The target was an OmpR/PhoB-type domain-containing protein from Streptomycetaceae.

Target sequence: MLVFGDLEVDTDGMEVRRAGEQVALTPTEMRLLLEFSSAPGTVLSRDKLLERVWDYGWGGDTRVVDVHVQRLRTKIGQDRIETVRGFGYKLRG

Starting nanobody, numbered sequentially along the chain: EVQLVESGGGVVQPGGSLRLSCAASGFTIRDYLMYWYRQAAGIERELIAYILSPLFKKYVDSVKGRFTISRDNSENTMYLQMNSLRAEDTGLYYCARPRSDLITIGARRPENLHWGQGTLVTVSS

Predicted complex (target, then binder):
């Protein structure tokens, strides 16, 4: 069980709760959240997220990363994932 | 049309190995949390493993350390490597996909899954 403020991530059960309420994620959103959760506070670049979440490391359209980060933010909280301008994104502890 | 086709079942002695395949069509396997179930005679189907990614997999205790779930997204196929097989592993093995692409507690209920037709594994001396 990983806890980030009101967000609870059960990596064994693949369940996510926000303030005690279940949050339904797609598999891509779940993979994205799990990448952030494995390195909390670490800035993950768009290219690294594209490689790890979408299995595509080069020449890929990184806009798909931005779209899914925004979708995840609407589900787990706008303040939970921080944009680090020029570098990428990180999960706020 | 969503289809799941299992193969690789057979008769094997205790301690033996089998590799099951689940060929998926009508959807992209990477977009779903994928499951393996098994059903012994007279018992309801039981979840034995699921996979979200190579790093995020789950197994029931009775198969942990002996079975390995994997998938090849380029072939749109999921696998179950079964080692150190025991008589109690005998049964019909199914792959399954949730009807929804949302990961929820209820998505694992049998009525909320698309099923393959199953492949028979018999472990006997």
């Amino acid at each position: 069980m990983l806890v980030f403020g009101d967000l609870e991530v059960d990596t064994d059960g693949m369940e996510v709760r926000r303030a005690g309420e279940q949050v339904a994620l797609t598999p891509t959103e779940m993979r994205l959240l799990l990448e952030f959760s494995s390195a909390p506070g670490t800035v993950l670049s768009r290219d690294k997220l594209l490689e790890r979440v979408w299995d595509y490391g080069w020449g890929g359209d990184t806009r798909v990363v931005d779209v899914h980060v925004q979708r995840l933010r609407t589900k787990i909280g706008q303040d939970r994932i921080e944009t680090v301008r020029g570098f990428g994104y990180k999960l706020r502890g | 049309e969503v289809q799941l086709v299992e193969s690789g079942g057979g008769v094997v002695q205790p301690g033996g190995s089998l590799r099951l395949s689940c060929a998926a069509s009508g959807f992209t396997i990477r977009d779903y949390l994928m499951y393996w179930y098994r059903q012994a005679a007279g018992i309801e189907r039981e979840l034995i493993a699921y996979i979200l990614s190579p790093l995020f997999k789950k197994y029931v205790d009775s198969v942990k350390g002996r079975f390995t779930i994997s998938r090849d997204n380029s072939e749109n196929t999921m696998y179950l490597q079964m080692n150190s097989l025991r008589a109690e592993d005998t049964g019909l093995y199914y792959c399954a996909r949730p009807r929804s692409d949302l990961i929820t507690i209820g998505a694992r209920r049998p009525e909320n899954l698309h099923w393959g037709q199953g492949t028979l594994v018999t472990v006997s001396s």

All structures and binding effects here were computed, and would need confirming by experiment.

## Trial 1: S53I and L102W

Binder Ser53, in CDR2, lay against target Arg31, and binder Leu102, in CDR3, against target Ala24 and Thr26. With S53I and L102W present, predicted binding appeared greatly diminished. The variant could not be placed reliably on the target. Added bulk may have crowded either site, but the two effects were not separable.

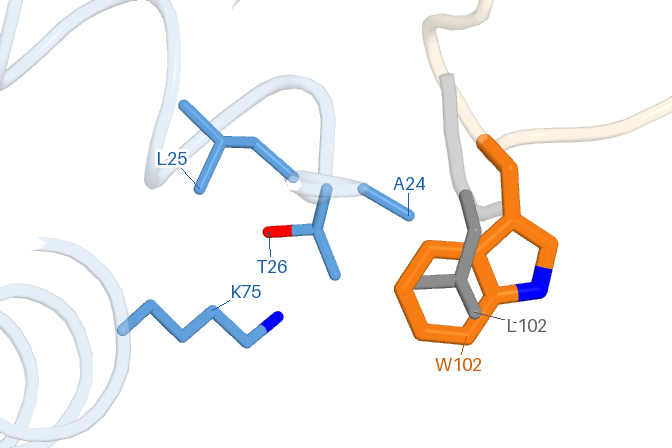
L102W near target Ala24, Leu25, Thr26 and Lys75, with the old side chain gray, the new one orange and target residues blue. Throughout, dashed lines are the polar contacts of just the one model drawn; a bond that most other predictions lack is treated as absent in the text.

## Trial 2: I103L and I105G

In CDR3, Ile103 shared a backbone-to-backbone hydrogen bond with target Leu25 and packed against target Thr26, Pro27 and Met30. Binder Ile105 touched target Glu15 and Gln22. Checked in silico, the pair looked like a wash, and the starting design remained the parent sequence.

Leu103 kept the same contacts, as might suit a hydrophobic side chain of equal size. The Gly105 backbone hydrogen-bonded to target Glu15. Binder Arg30 gained a hydrogen bond to the target Trp54 backbone, while binder Leu102 lost target Thr26, so gains and losses may have cancelled.

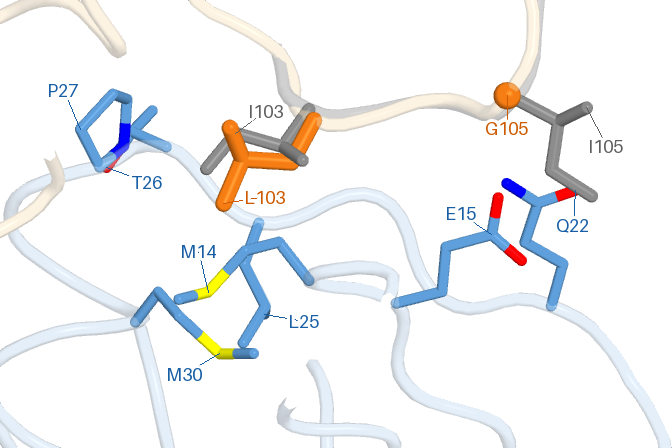
I103L and I105G with target Glu15, Gln22, Leu25, Thr26, Pro27 and Met30.

## Trial 3: L33W

Leu33, in CDR1, only grazed target Pro27. There was reason to expect that L33W made binding much weaker. No dependable bound structure emerged. Despite leucine's light contact, there may have been too little room for an indole ring.

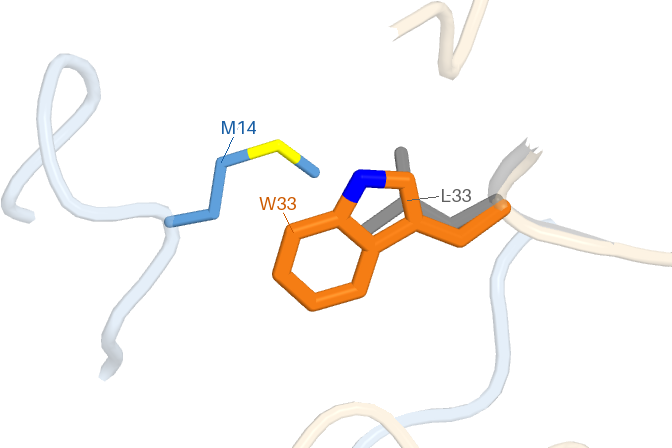
L33W beside target Met14.

## Trial 4: D31S and L52K

Asp31, in CDR1, brushed target Pro27, while Leu52, in CDR2, sat among target Met14, Pro27, Met30 and Arg31. In the presence of both edits, modelled binding appeared sharply reduced, and the binder's placement became uncertain. Lysine would bring a positive charge into a largely nonpolar patch beside an arginine, a plausible cost, although D31S could have contributed.

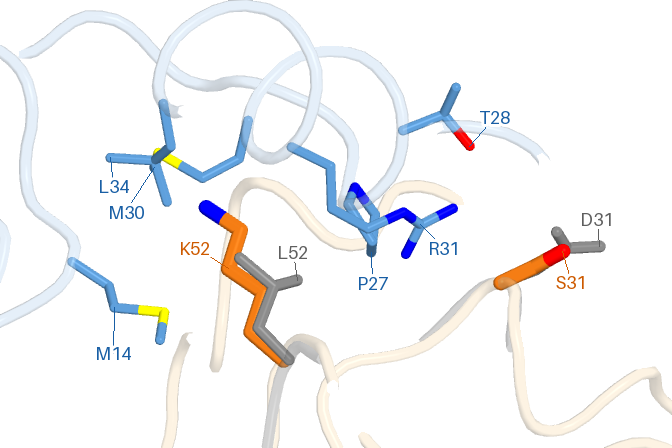
L52K and D31S, overlaid on the parent's pose, with target Met14, Pro27, Met30 and Arg31.

## Trial 5: I103F

Binder Ile103 bonded to the target Leu25 backbone and rested on target Thr26, Pro27 and Met30. Checked in silico, I103F looked like a major downgrade, with no trustworthy contacts to inspect. Since leucine had been tolerated, the rigid aromatic ring was probably too large or poorly shaped for this site.

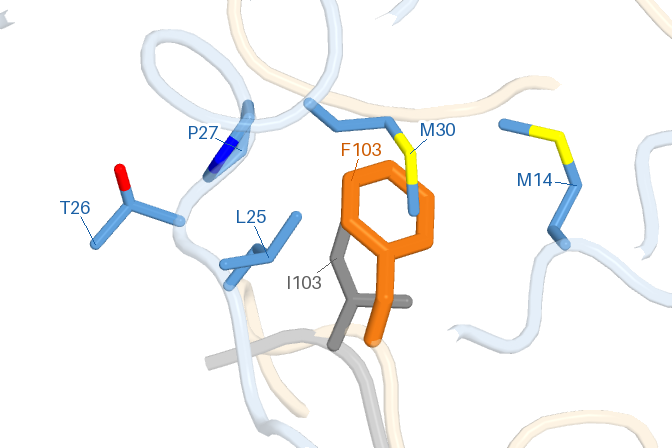
I103F among target Met14, Leu25, Thr26, Pro27 and Met30.

## Trial 6: L33F and F56Y

Binder Leu33 lightly touched target Pro27, and Phe56, in CDR2, leaned on target Met14 and Leu34. There was reason to expect far weaker binding from the two edits. The complex was not confidently modelled. A ring at 33 may have crowded its surroundings, or the new hydroxyl at 56 may have been buried without a partner.

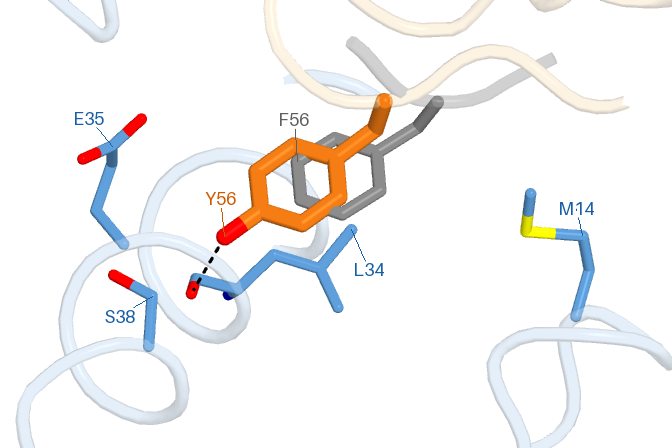
F56Y near target Met14, Leu34, Glu35 and Ser38.

## Trial 7: I103P and I105L

Binder Ile103 supplied the backbone bond to target Leu25 and the packing beside it, while binder Ile105 met target Glu15 and Gln22. With I103P and I105L, predicted binding appeared severely diminished, and no reliable pose remained. Proline lacks an amide hydrogen and restricts the backbone, so it could have disrupted that pairing. The effect of I105L was not isolated.

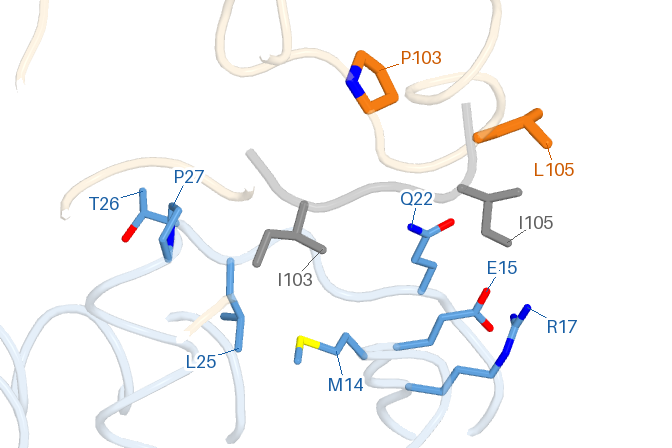
I103P and I105L, overlaid on the parent's pose, with target Glu15, Gln22, Leu25 and Pro27.

## Trial 8: L33W and L52E

Binder Leu33 skimmed target Pro27, and binder Leu52 covered target Met14, Pro27, Met30 and Arg31. In silico, the combination looked like a large downgrade. Its bound arrangement was unresolved. L33W had already done comparable harm alone, so little could be inferred about L52E, although burying a carboxylate is generally costly.

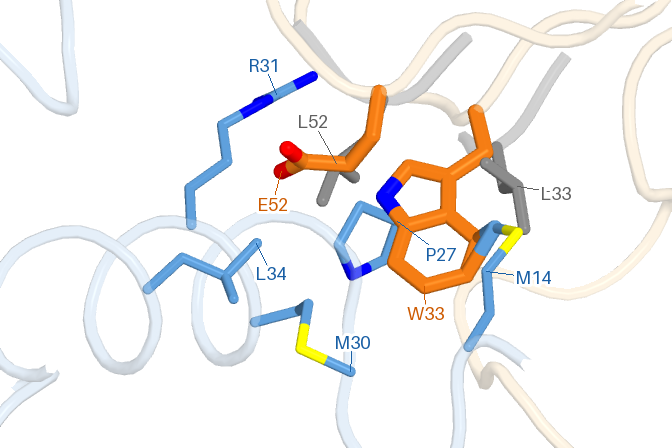
L52E and L33W with target Met14, Pro27, Met30, Arg31 and Leu34.

## Trial 9: L102A

Binder Leu102 rested against target Ala24 and Thr26. There was reason to expect that L102A made binding weaker. The model was too uncertain to assign new contacts, but a methyl group probably could not cover the surface that leucine had reached.

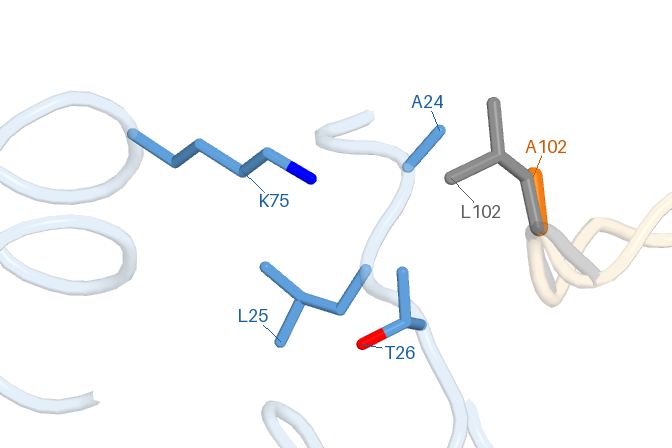
L102A near target Ala24, Leu25, Thr26 and Lys75.

## Trial 10: P54S and I105A

Pro54, in CDR2, had no consistent target contact, and binder Ile105 lay on target Glu15 and Gln22. In the presence of P54S and I105A, predicted binding appeared enhanced, and both entered the parent sequence.

Ser54 likewise found no regular partner, and Ala105 only grazed target Glu15 and Gln22, so the contacts did not explain the gain. Removing proline may have relaxed CDR2, or a smaller residue at 105 may have suited its polar neighbours.

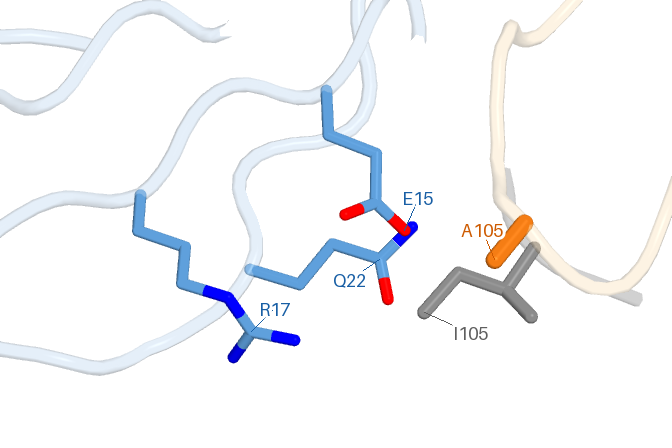
I105A beside target Glu15, Arg17 and Gln22.

## Trial 11: L33P

Binder Leu33 still made only glancing contact with target Pro27. Checked in silico against the new parent sequence, L33P looked like a steep downgrade. No convincing pose was obtained. Proline may have distorted the backbone; together with the aromatic variants, this suggested a position sensitive to both conformation and size.

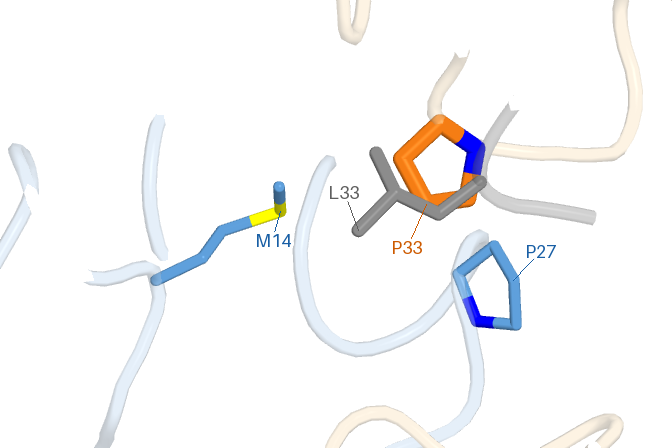
L33P with target Met14 and Pro27.

## Trial 12: I103F

In the updated parent sequence, Ile103 retained its backbone bond to target Leu25 and touched target Pro27 and Met30. There was reason to expect that I103F made binding much weaker here too. Again the binder could not be placed with confidence, suggesting that the edits at 54 and 105 had opened no room for the ring.

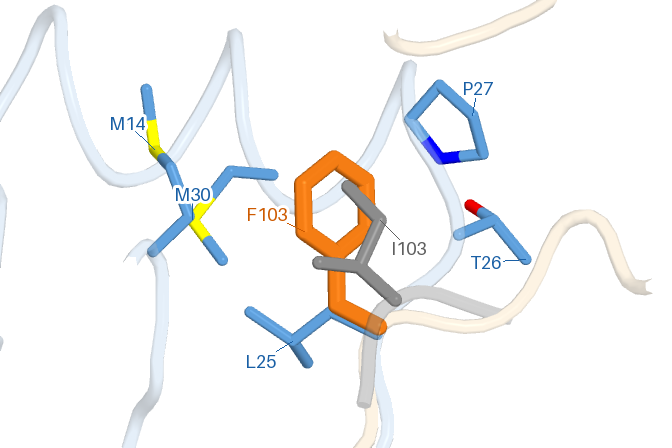
I103F with target Met14, Leu25, Thr26, Pro27 and Met30.

## Trial 13: K58Y

Lys58, in CDR2, packed against target Asp12 and formed a salt bridge with it. With K58Y present, computed binding appeared enhanced, and the edit joined the parent sequence.

Tyr58 kept the packing without the salt bridge. Elsewhere, binder Arg30 gained a salt bridge to target Asp55, and binder Leu33 and Ile103 both settled onto target Met14. The broad ring may have seated the binder better, outweighing the lost charge pair.

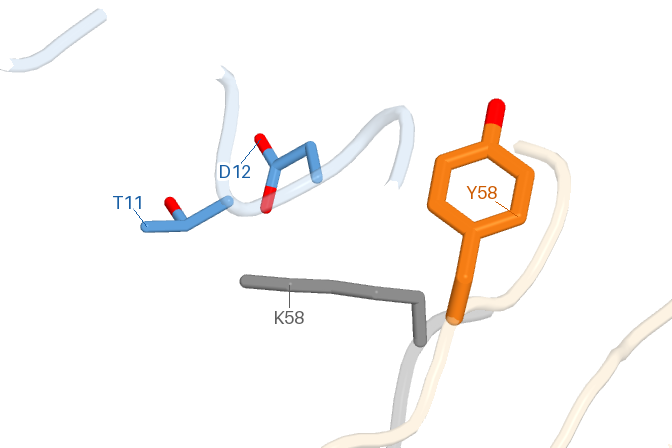
K58Y beside target Thr11 and Asp12.

## Trial 14: L102S

Binder Leu102 still covered target Ala24 and Thr26. Checked in silico, L102S looked like a downgrade. Ser102 scarcely reached target Ala24 and Leu25, although binder Ile103 picked up target Thr26. As with alanine, a short side chain seemed unable to replace leucine's packing.

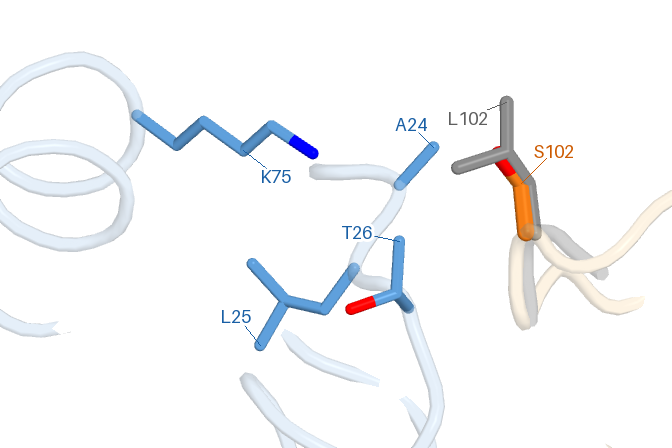
L102S near target Ala24, Leu25, Thr26 and Lys75.

## Trial 15: S53D and Y58R

Binder Ser53 contacted target Arg31, and binder Tyr58 contacted target Asp12. There was reason to expect that S53D with Y58R made binding far weaker.

Asp53 hardly touched target Arg31 and formed no salt bridge. Arg58 packed and paired its charge with target Asp12, and hydrogen-bonded to the target Thr11 backbone. Binder Phe56 gained target Met14 and the binder Ala105 backbone bonded to target Gln22, while binder Leu102 lost target Thr26. These contacts did not readily explain so large a drop. Stripping water from an unpaired aspartate or losing the tyrosine ring could each have contributed.

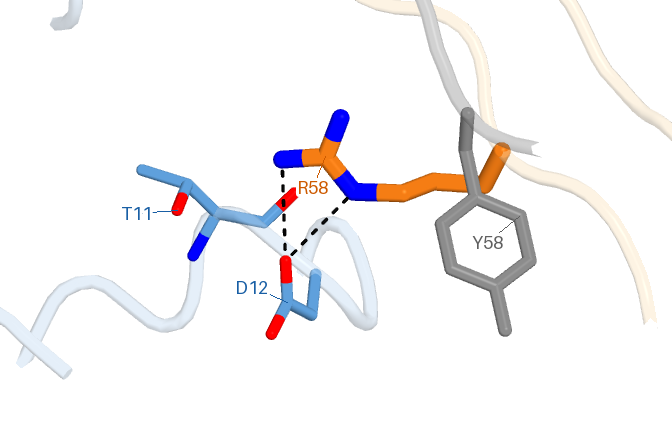
Y58R beside target Thr11 and Asp12.

## Trial 16: L52G

Binder Leu52 nestled against target Met14, Pro27, Met30 and Arg31, and its backbone hydrogen-bonded to that arginine. In the presence of L52G, predicted binding appeared greatly diminished, with no well-defined complex. Glycine probably left a gap over the hydrophobic patch and may also have loosened CDR2.

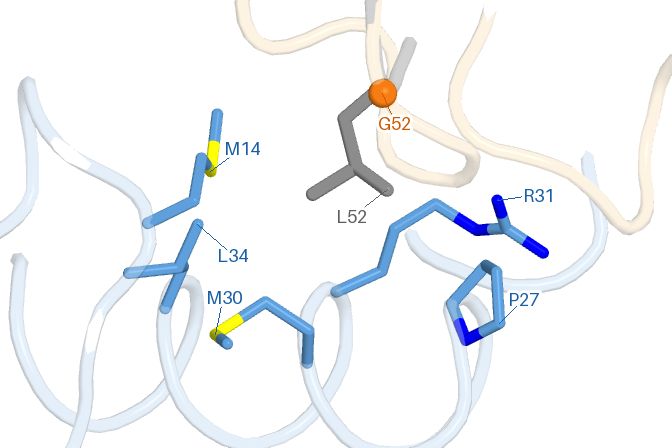
L52G, overlaid on the parent's pose, with target Met14, Pro27, Met30, Arg31 and Leu34.

## Trial 17: D31T and T104L

Binder Asp31 just reached target Pro27, and Thr104, in CDR3, lay against target Ala24. Checked in silico, the pair looked like a substantial downgrade. Thr31 and Leu104 made the same contacts as their predecessors, leaving the large loss unexplained. Either original residue may have helped its loop hold its shape.

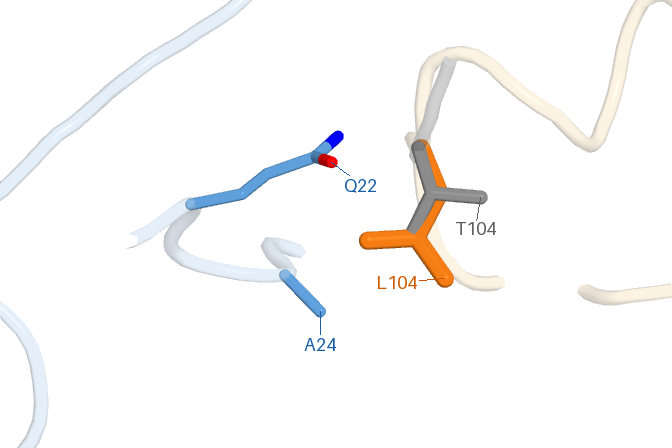
T104L near target Gln22 and Ala24.

## Trial 18: L55R and D101N

Leu55, in CDR2, brushed target Glu35 and Arg52, while Asp101, in CDR3, skimmed target Leu25, Thr26 and Pro27. There was reason to expect that L55R with D101N made binding stronger, and both were carried forward.

Arg55 packed against target Glu35 and Arg52, forming a salt bridge with the glutamate despite the like charge nearby. Asn101 kept the same faint contacts. The binder Ala105 backbone gained a hydrogen bond to target Gln22, and binder Ile103 lost target Met14. The salt bridge was a plausible source of the gain, but removing the charge at 101 may also have helped.

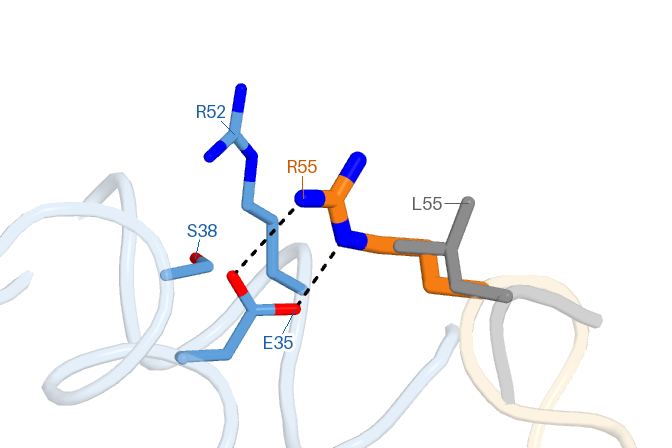
L55R with target Glu35, Ser38 and Arg52.

## The resulting design

The best design came from trial 18 and carried P54S, L55R, K58Y, D101N and I105A. Its predicted binding was far better than that of the starting nanobody.

Final sequence: EVQLVESGGGVVQPGGSLRLSCAASGFTIRDYLMYWYRQAAGIERELIAYILSSRFKYYVDSVKGRFTISRDNSENTMYLQMNSLRAEDTGLYYCARPRSNLITAGARRPENLHWGQGTLVTVSS

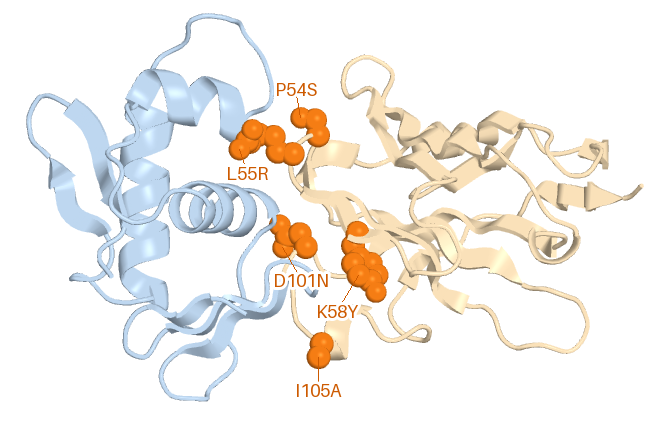
The whole final complex, with the target pale blue, the binder pale orange and side chains that differ from the start as orange spheres.

## What the target wants from a binder

The predictions favored medium-sized aliphatic side chains over the target's Met14, Pro27 and Met30 patch. Binder Leu52 covered it, with Leu33 and Ile103 alongside, and Ile103 also paired with the target Leu25 backbone. Leucine appeared acceptable at 103. Binder Leu102 supplied the reach to cover target Ala24 and Thr26, and binder Phe56 lay against target Leu34 and Glu35.

Around this core, the models preferred tyrosine to lysine at binder position 58, facing target Asp12. They also favored Arg55 opposite target Glu35 together with Asn101, and Ser54 together with Ala105, each supported only as a pair. Binder Ser53 stayed against target Arg31. Binder Arg30, Tyr50 and Arg108 hydrogen-bonded to the target backbone at Val53, Asp12 and Gly13, respectively, but were never varied.

In the binder, the predictions argued against tryptophan or proline at 33, glycine at 52, short side chains at 102 and phenylalanine at 103. Charges at 52, proline at 103, tryptophan at 102 and the replacements tried at 31, 53, 56 and 104 were disfavored only in combinations, so those warnings were less certain. Placing opposite charges face to face did not reliably improve predicted binding, and the favored designs all kept the aliphatic core residues.